Client: The target is a bacterial Activator of Hsp90 ATPase homologue 1/2-like C-terminal domain-containing protein: MDPITVQTVVKAPLDHVWKCWTTPEDINSWAFASADWEARESVNDVVTGGTFNTVMAAKDGSAAFDFSGVYTVVEEGSLIEYDLDDQRHVVVKFTETPEGVIVTQTFDPESENARDMQQEGWQAILNNFKSYAERTVR

The starting nanobody, our first baseline, is: QVQLVESGGGLVQPGGSLRLSCAASGFTFSNYWMNWYRQVPGQGLEWVTSISDKGSTNYADSVKGRFTVSRDNPKSTVSLQMNSLKPEDTGVYYCMALYPPPSGYEHWGQGTQVTVSS

Predicted complex (target, then binder):
Amino acid sequence: MDPITVQTVVKAPLDHVWKCWTTPEDINSWAFASADWEARESVNDVVTGGTFNTVMAAKDGSAAFDFSGVYTVVEEGSLIEYDLDDQRHVVVKFTETPEGVIVTQTFDPESENARDMQQEGWQAILNNFKSYAERTVR
Amino acid sequence: QVQLVESGGGLVQPGGSLRLSCAASGFTFSNYWMNWYRQVPGQGLEWVTSISDKGSTNYADSVKGRFTVSRDNPKSTVSLQMNSLKPEDTGVYYCMALYPPPSGYEHWGQGTQVTVSS
Repeated sequence: MDPITVQTVVKAPLDHVWKCWTTPEDINSWAFASADWEARESVNDVVTGGTFNTVMAAKDGSAAFDFSGVYTVVEEGSLIEYDLDDQRHVVVKFTETPEGVIVTQTFDPESENARDMQQEGWQAILNNFKSYAERTVR
Repeated sequence: QVQLVESGGGLVQPGGSLRLSCAASGFTFSNYWMNWYRQVPGQGLEWVTSISDKGSTNYADSVKGRFTVSRDNPKSTVSLQMNSLKPEDTGVYYCMALYPPPSGYEHWGQGTQVTVSS
């Protein structure tokens, strides 16, 4: 079960990228793949051993899911690792470059859906993060 | 092969009842939220009801009190009991299986026609 990697380059300072990734109010603004979905009620204790939860909900009322987990590693400004409630592991790296911050997510896939469908969904959320962070930079 | 096959549609008089069924195969049914949507003539696709992987239900305001969704995980089926049917309930009813985000993948059935007419 090989992990899947998605990535983007965010043209914003690292402090801003980290804030957008970790602040509950910001998370509510980007943690969805398409306009048919919304994120709400985010809580985030971004320390090793801390927990997080975001409600990912369809705007038509058809579904609401908890996206939750426990942080296993938090290195401010550089690395976040967490286990989802179903025990799948996720690694998020932040790499500062002259062109911006490279944000790389590597996650354990679930076994129900094709790898490329999962990659597409995770990449779409990351792209939405990029758009949000870039338009909200000072 | 993922398959969702709806059945039980038909013609019924106003005030009547129908029971729709959706038979699922090719995936772990118990991990998915199940939904009913409908395509009503002259309107877009409309969400009708959902039942979570744990059995919690939710309904659109237009059908509350008249429709009841249920699931039978051993048989991999979801059912929709439709009572007190109205002409505005006429449409093609679709079963949809939803895996949680970030994957968020949707599997759709082919639909079954429900017509409420005198």

Where do they meet?

Consultant: Numbering each chain sequentially, the binder's CDR3 covers the target's strand residues Trp37, Met56, Phe65 and Phe67 and helical Met117, Trp122 and Ile125. CDR1 reaches target Glu112, while CDR2 and the framework meet the target's Asp60–Ser62 loop. All structures and outcomes here are model predictions, untested by experiment.

Client: The first round combines Y32N in CDR1 and P101L in CDR3. Tyr32 rests against target Glu112, and Pro101 against target Trp37, Met56 and Phe65. Tell me whether predicted binding changes.

Consultant: It seems to: it weakens. Asn32 finds no steady partner, and Leu101 loses target Phe65. A missing ring or a looser loop could be responsible.

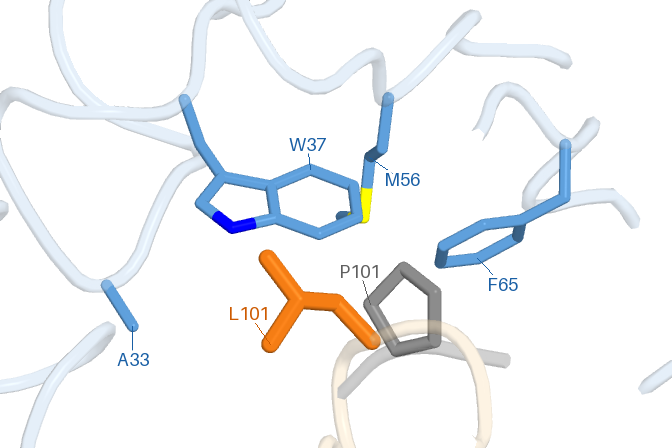
P101L near target Trp37, Met56 and Phe65, with the old side chain gray, the new one orange and target residues blue. In every panel, a dashed line is a polar contact in that particular model; the text follows the consensus of the predictions, so the two can differ.

Client: Do P101M and Y105R, replacing that proline and a CDR3 tyrosine lying on target Met117, weaken the modelled interaction?

Consultant: Yes, greatly. No reliable binding arrangement emerges, so contacts cannot explain it. Proline's rigidity may matter, but neither replacement is isolated.

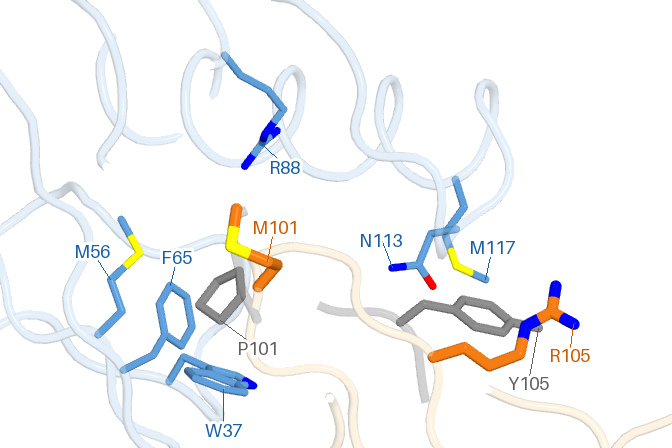
P101M and Y105R with target Trp37, Met56, Phe65 and Met117.

Client: In CDR1, Phe27 grazes target Glu112 and Tyr32 leans on it. Is F27L with Y32M predicted to bind more strongly or weakly than the baseline?

Consultant: More weakly. Leu27 remains peripheral, while Met32 has no lasting contact. A flexible chain probably substitutes poorly for a broad ring at 32.

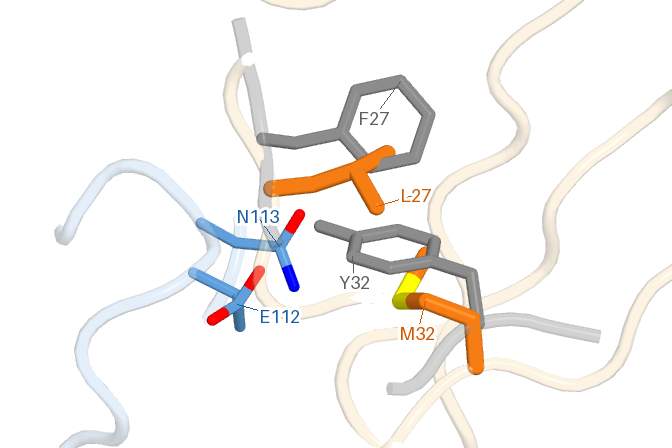
Y32M and F27L beside target Glu112 and Asn113.

Client: Is predicted binding enhanced by F27K with W33Y? Besides the peripheral Phe27, this replaces the CDR1 tryptophan spanning target Ser62 through Phe65.

Consultant: No, diminished. Lys27 only brushes the target, and Tyr33 covers the same stretch, but the framework's Tyr37 and Trp47 lose some hold on the target's Asp60–Ser62 loop. The smaller ring may seat that loop differently.

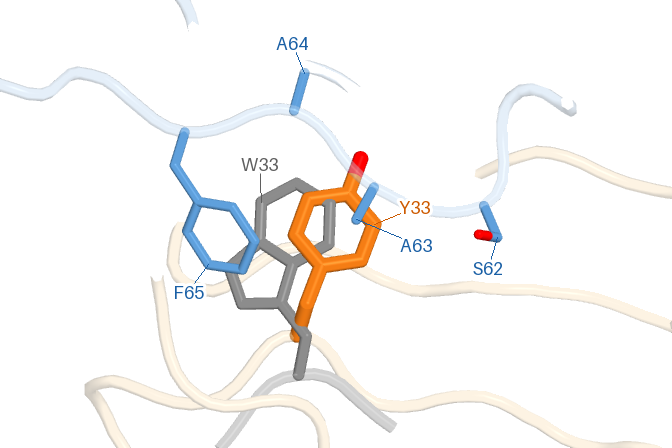
W33Y against target Ser62, Ala63, Ala64 and Phe65.

Client: Is modelled binding lost with Y32W and N35F in CDR1? Tyr32 contacts target Glu112, and Asn35 just reaches target Ser62.

Consultant: No, it's gained, and this becomes the baseline. Trp32 hydrogen-bonds to target Glu112 and also covers Asn113; Phe35 lies against target Ser62 and Ala63. In CDR3, Tyr105 and His107 gain hydrogen bonds to target Glu120 and Asn113, respectively. Tryptophan's broad surface and donor nitrogen plausibly suit the acidic loop, though the credit cannot be divided.

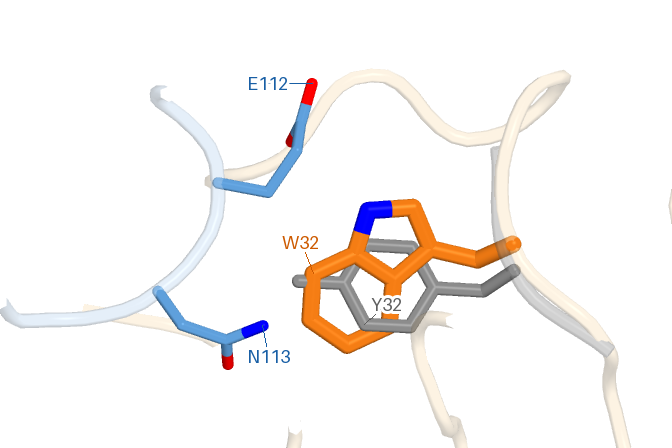
Y32W beside target Glu112 and Asn113.

Client: CDR3's Gly104 skims target Asn113. Does G104L make a better predicted binder?

Consultant: No, it's about the same, and the baseline stays. Leu104 reaches target Trp37 and Phe65, but binder Pro102 leaves target Ile125, and the new CDR3 hydrogen bonds disappear. Gains and losses may cancel.

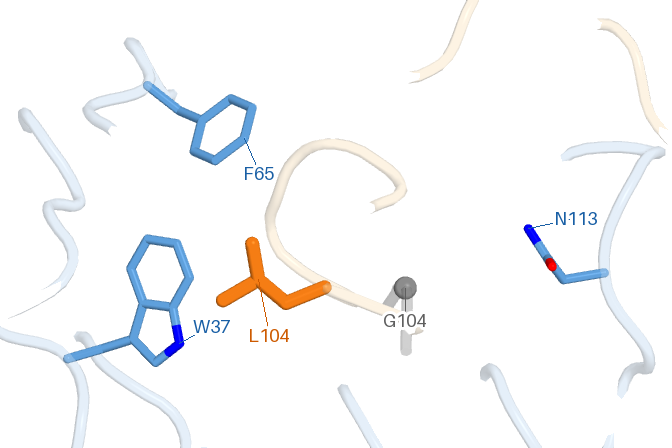
G104L with target Trp37, Phe65 and Asn113.

Client: Trp32 holds target Glu112 and Asn113, while CDR3's Pro102 nestles against target Phe67, Trp122 and Ile125. Tell me whether W32G with P102L affects predicted binding.

Consultant: It seems to: binding weakens sharply, and the binder cannot be placed with confidence. Stripping away a ring and loosening CDR3 are both plausible causes.

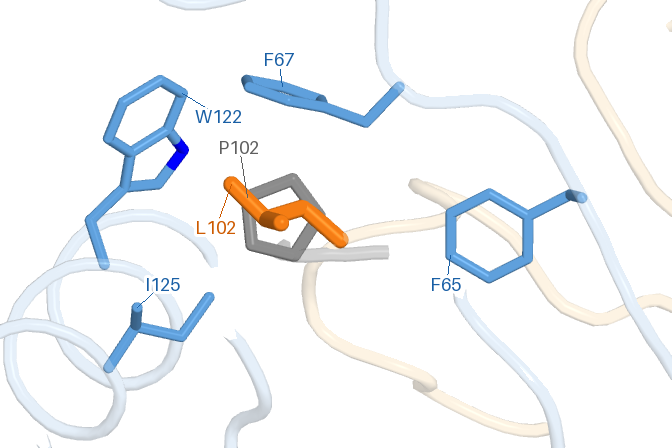
P102L near target Phe65, Phe67, Trp122 and Ile125.

Client: Tyr105 touches target Met117 and hydrogen-bonds to target Glu120. Does Y105R alone weaken the computed interaction?

Consultant: No, it's essentially unaffected, so the baseline stands. Arg105 keeps only the Met117 contact. The tyrosine looks dispensable, which casts suspicion on P101M in the second round, although that baseline differs.

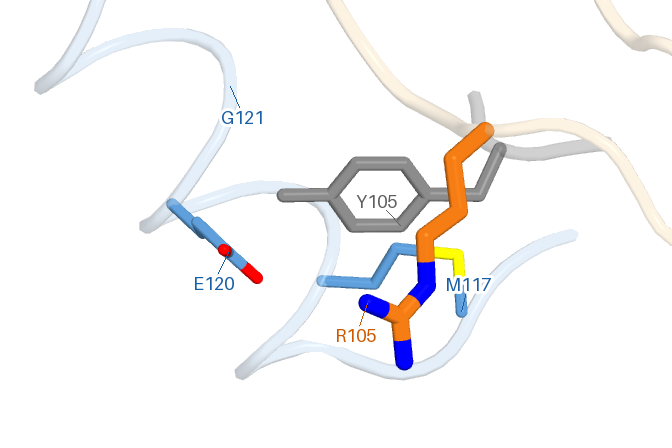
Y105R beside target Met117, Glu120 and Gly121.

Client: Phe35 sits on target Ser62 and Ala63, and Pro102 in its hydrophobic patch. Is F35Y with P102L a stronger or weaker predicted binder?

Consultant: Far weaker, with no dependable placement. Both variants carrying P102L fare this way, suggesting that the patch favors compact, rigid proline, though each has another replacement.

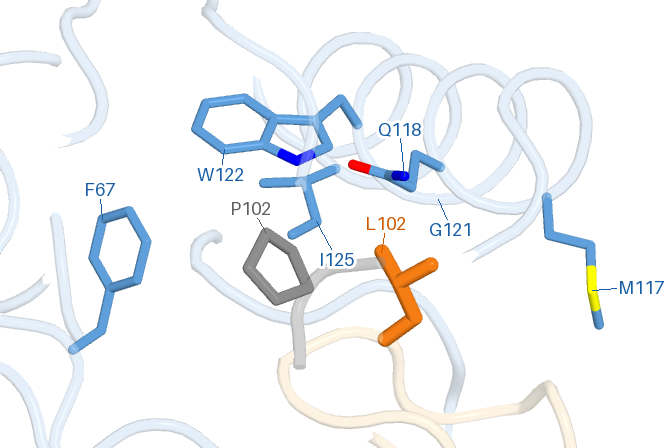
P102L with target Phe67, Met117, Trp122 and Ile125.

Client: CDR2's Ser50 hydrogen-bonds to the backbone of target Ser62, and Gly104 lies near target Asn113. Do S50R and G104D enhance modelled binding?

Consultant: No, it's greatly diminished, and the complex is too uncertain to read contacts from. Arginine might crowd the target's loop, or aspartate might put charge beside hydrophobic residues.

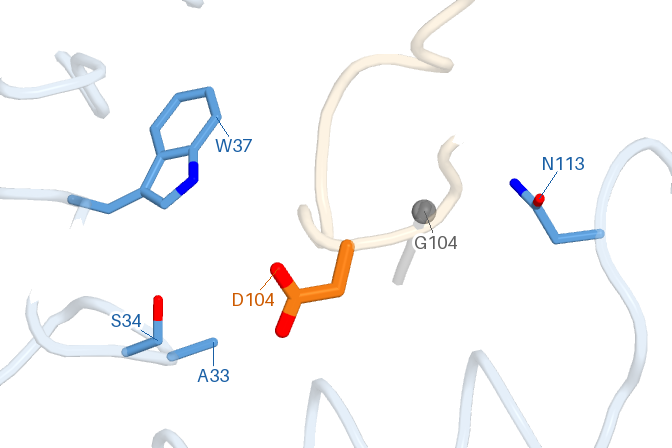
G104D, laid onto the earlier design's pose, near target Ala33, Ser34, Trp37 and Asn113.

Client: Trp33 now covers target Ala63 and Phe65, while His107 hydrogen-bonds to target Asn113 and touches Met117. Is predicted binding lost with W33M and H107V?

Consultant: Yes, it declines steeply. Met33 keeps the same partners, but Val107 disengages, and binder Trp32 and Pro102 lose target Glu112 and Ile125, respectively. Either replacement may remove support for neighboring contacts.

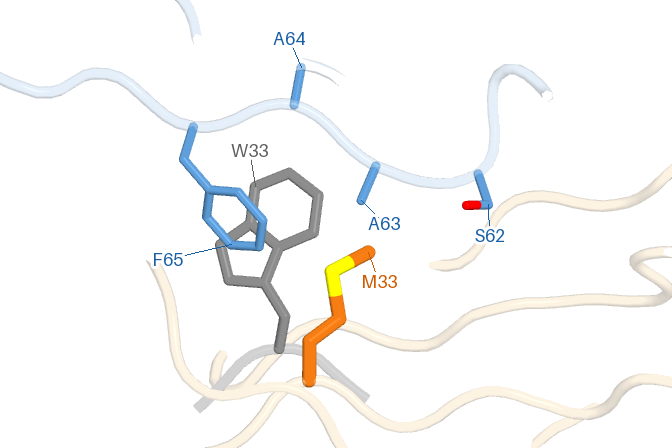
W33M against target Ser62, Ala63, Ala64 and Phe65.

Client: F35N takes the ring off target Ser62 and Ala63, and N58I replaces a CDR2 asparagine hydrogen-bonded to target Gly61's backbone. Is this a better binder in the model?

Consultant: No, it's little different, and isn't kept. Asn35 scarcely reaches target Ser62, while Ile58 settles against it. Either Phe35 and Asn58 contribute little, or isoleucine compensates.

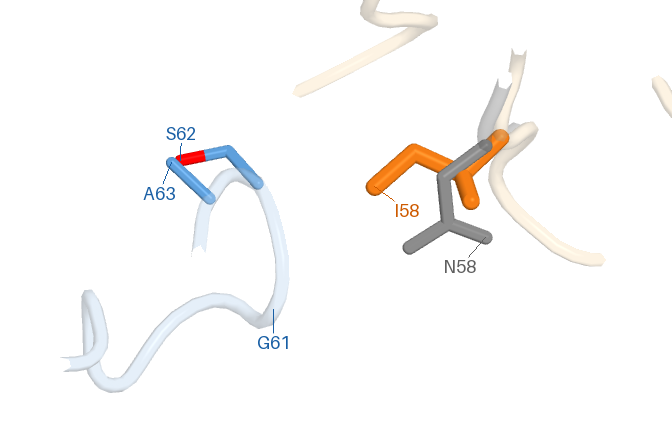
N58I near target Gly61, Ser62 and Ala63.

Client: Tell me whether N31S affects predicted binding. That CDR1 asparagine only brushes target Glu112.

Consultant: It doesn't appear to, and the baseline stays. Ser31 makes no steady contact, and binder His107 loses its hydrogen bond to target Asn113. Both interactions seem expendable here.

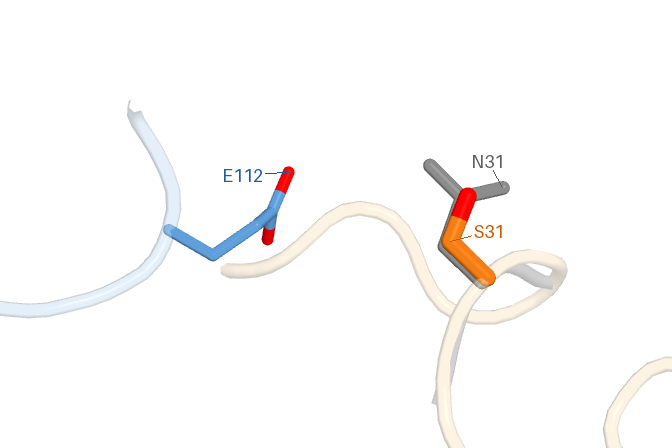
N31S beside target Glu112.

Client: Trp33 and Phe35 together cover target Ser62, Ala63 and Phe65. Does W33V with F35N weaken the modelled interaction?

Consultant: Yes, severely. Val33 retains only target Phe65, and Asn35 is marginal. Since F35N is tolerated alongside N58I, losing tryptophan's wide face is the likelier cause.

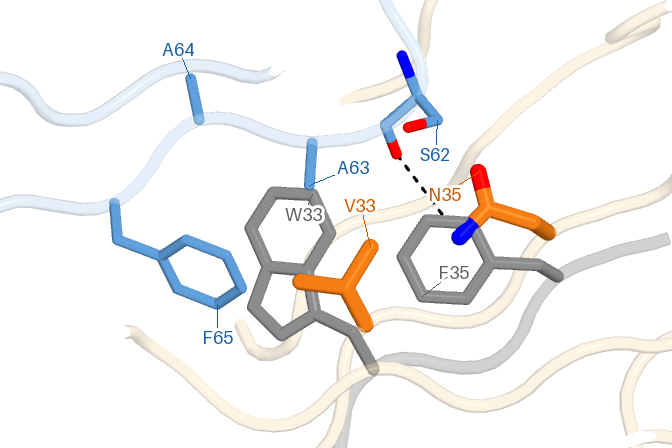
W33V and F35N with target Ser62, Ala63, Ala64 and Phe65.

Client: CDR3's Leu98 fits against target Trp37 and Phe65. Is L98Y predicted to be stronger or weaker than the baseline?

Consultant: Much weaker. Tyr98 touches the same residues, yet the binder's Tyr37, Tyr105 and His107 lose hydrogen bonds. The larger, hydroxyl-bearing ring may push the surfaces out of register.

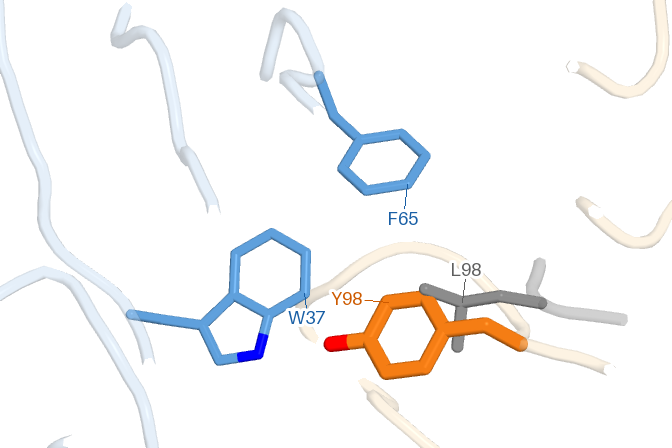
L98Y against target Trp37 and Phe65.

Client: In CDR3, Pro100 touches target Phe65, and Tyr105 target Met117 and Glu120. Is computed binding enhanced by P100K with Y105A?

Consultant: Yes, enhanced, giving a new baseline. Lys100 keeps target Phe65 and forms a salt bridge with target Asp86, despite the target's positive Arg88 nearby. Ala105 still touches target Met117, though binder Tyr37 loses its hydrogen bonds. Lysine's greasy stem and charged tip plausibly suit this spot, but alanine may contribute too.

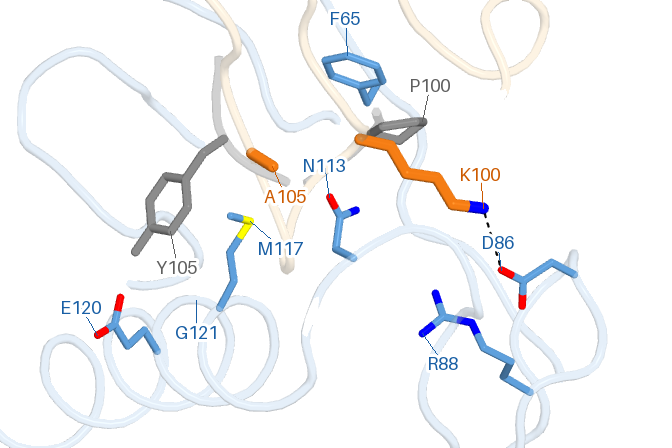
Y105A and P100K with target Phe65, Asp86, Arg88, Met117 and Glu120.

Client: Phe35 still lies on target Ser62 and Ala63. Is predicted binding lost with F35I?

Consultant: No, it's gained, and the replacement joins the baseline. Ile35 touches only target Ser62, but binder Tyr37 regains its hydrogen bonds to target Asp60 and Ser62. The smaller side chain probably lets that loop settle against the framework.

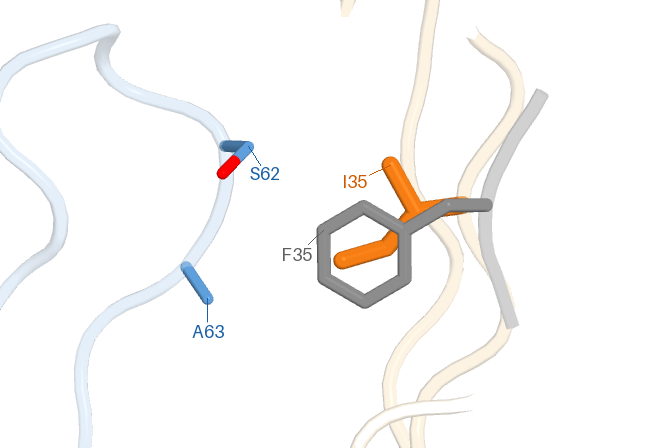
F35I beside target Ser62 and Ala63.

Client: Ile35 touches target Ser62, and Ser50 bonds to that residue's backbone. Do I35G and S50R make a better predicted binder?

Consultant: No, a far worse one. Gly35 loses contact, while Arg50 keeps the backbone bond and lies against target Ser62 and Ala63. A cavity at 35 or crowding at 50 could explain it.

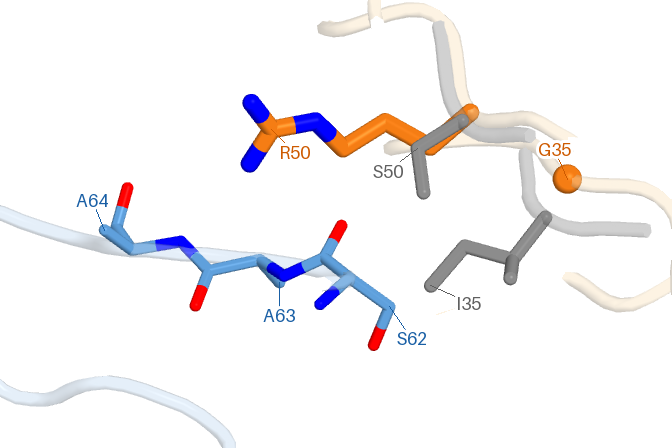
S50R and I35G near target Ser62, Ala63 and Ala64.

Client: Which design comes out best?

Consultant: The one carrying Y32W, N35I, P100K and Y105A, predicted to bind far better than the start, with a confidently modelled interface: QVQLVESGGGLVQPGGSLRLSCAASGFTFSNWWMIWYRQVPGQGLEWVTSISDKGSTNYADSVKGRFTVSRDNPKSTVSLQMNSLKPEDTGVYYCMALYKPPSGAEHWGQGTQVTVSS

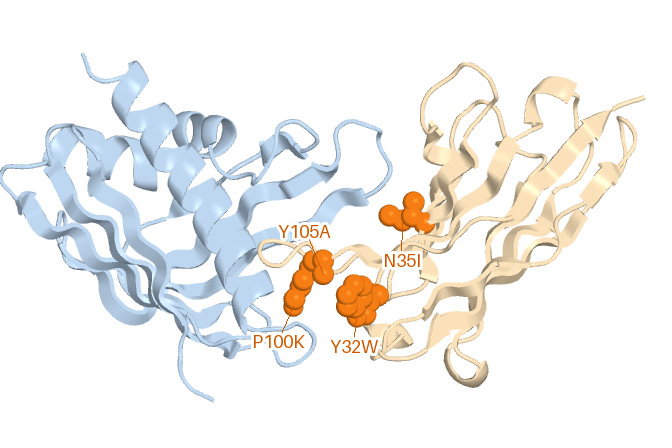
The whole final complex, target pale blue and binder pale orange, with side chains that differ from the start as orange spheres.

Client: What does this target want from a binder?

Consultant: The predictions favor a snug hydrophobic core: binder Trp33, Leu98 and Pro101 around target Phe65, and Pro102 against target Phe67, Trp122 and Ile125. Around it, they favor a ring that donates a hydrogen bond at binder position 32, facing target Glu112, and lysine at 100, reaching target Asp86. The target's Asp60–Ser62 loop seems best served by medium-sized, nonpolar Ile35, with Tyr37 and small Ser50 supplying hydrogen bonds. Binder positions 31 and 105 look tolerant, as does 104 toward leucine.

They argue against tyrosine at 98 and, less firmly because the evidence comes from paired replacements, against shrinking 32 or 33, replacing Pro101 or Pro102, or putting arginine at 50.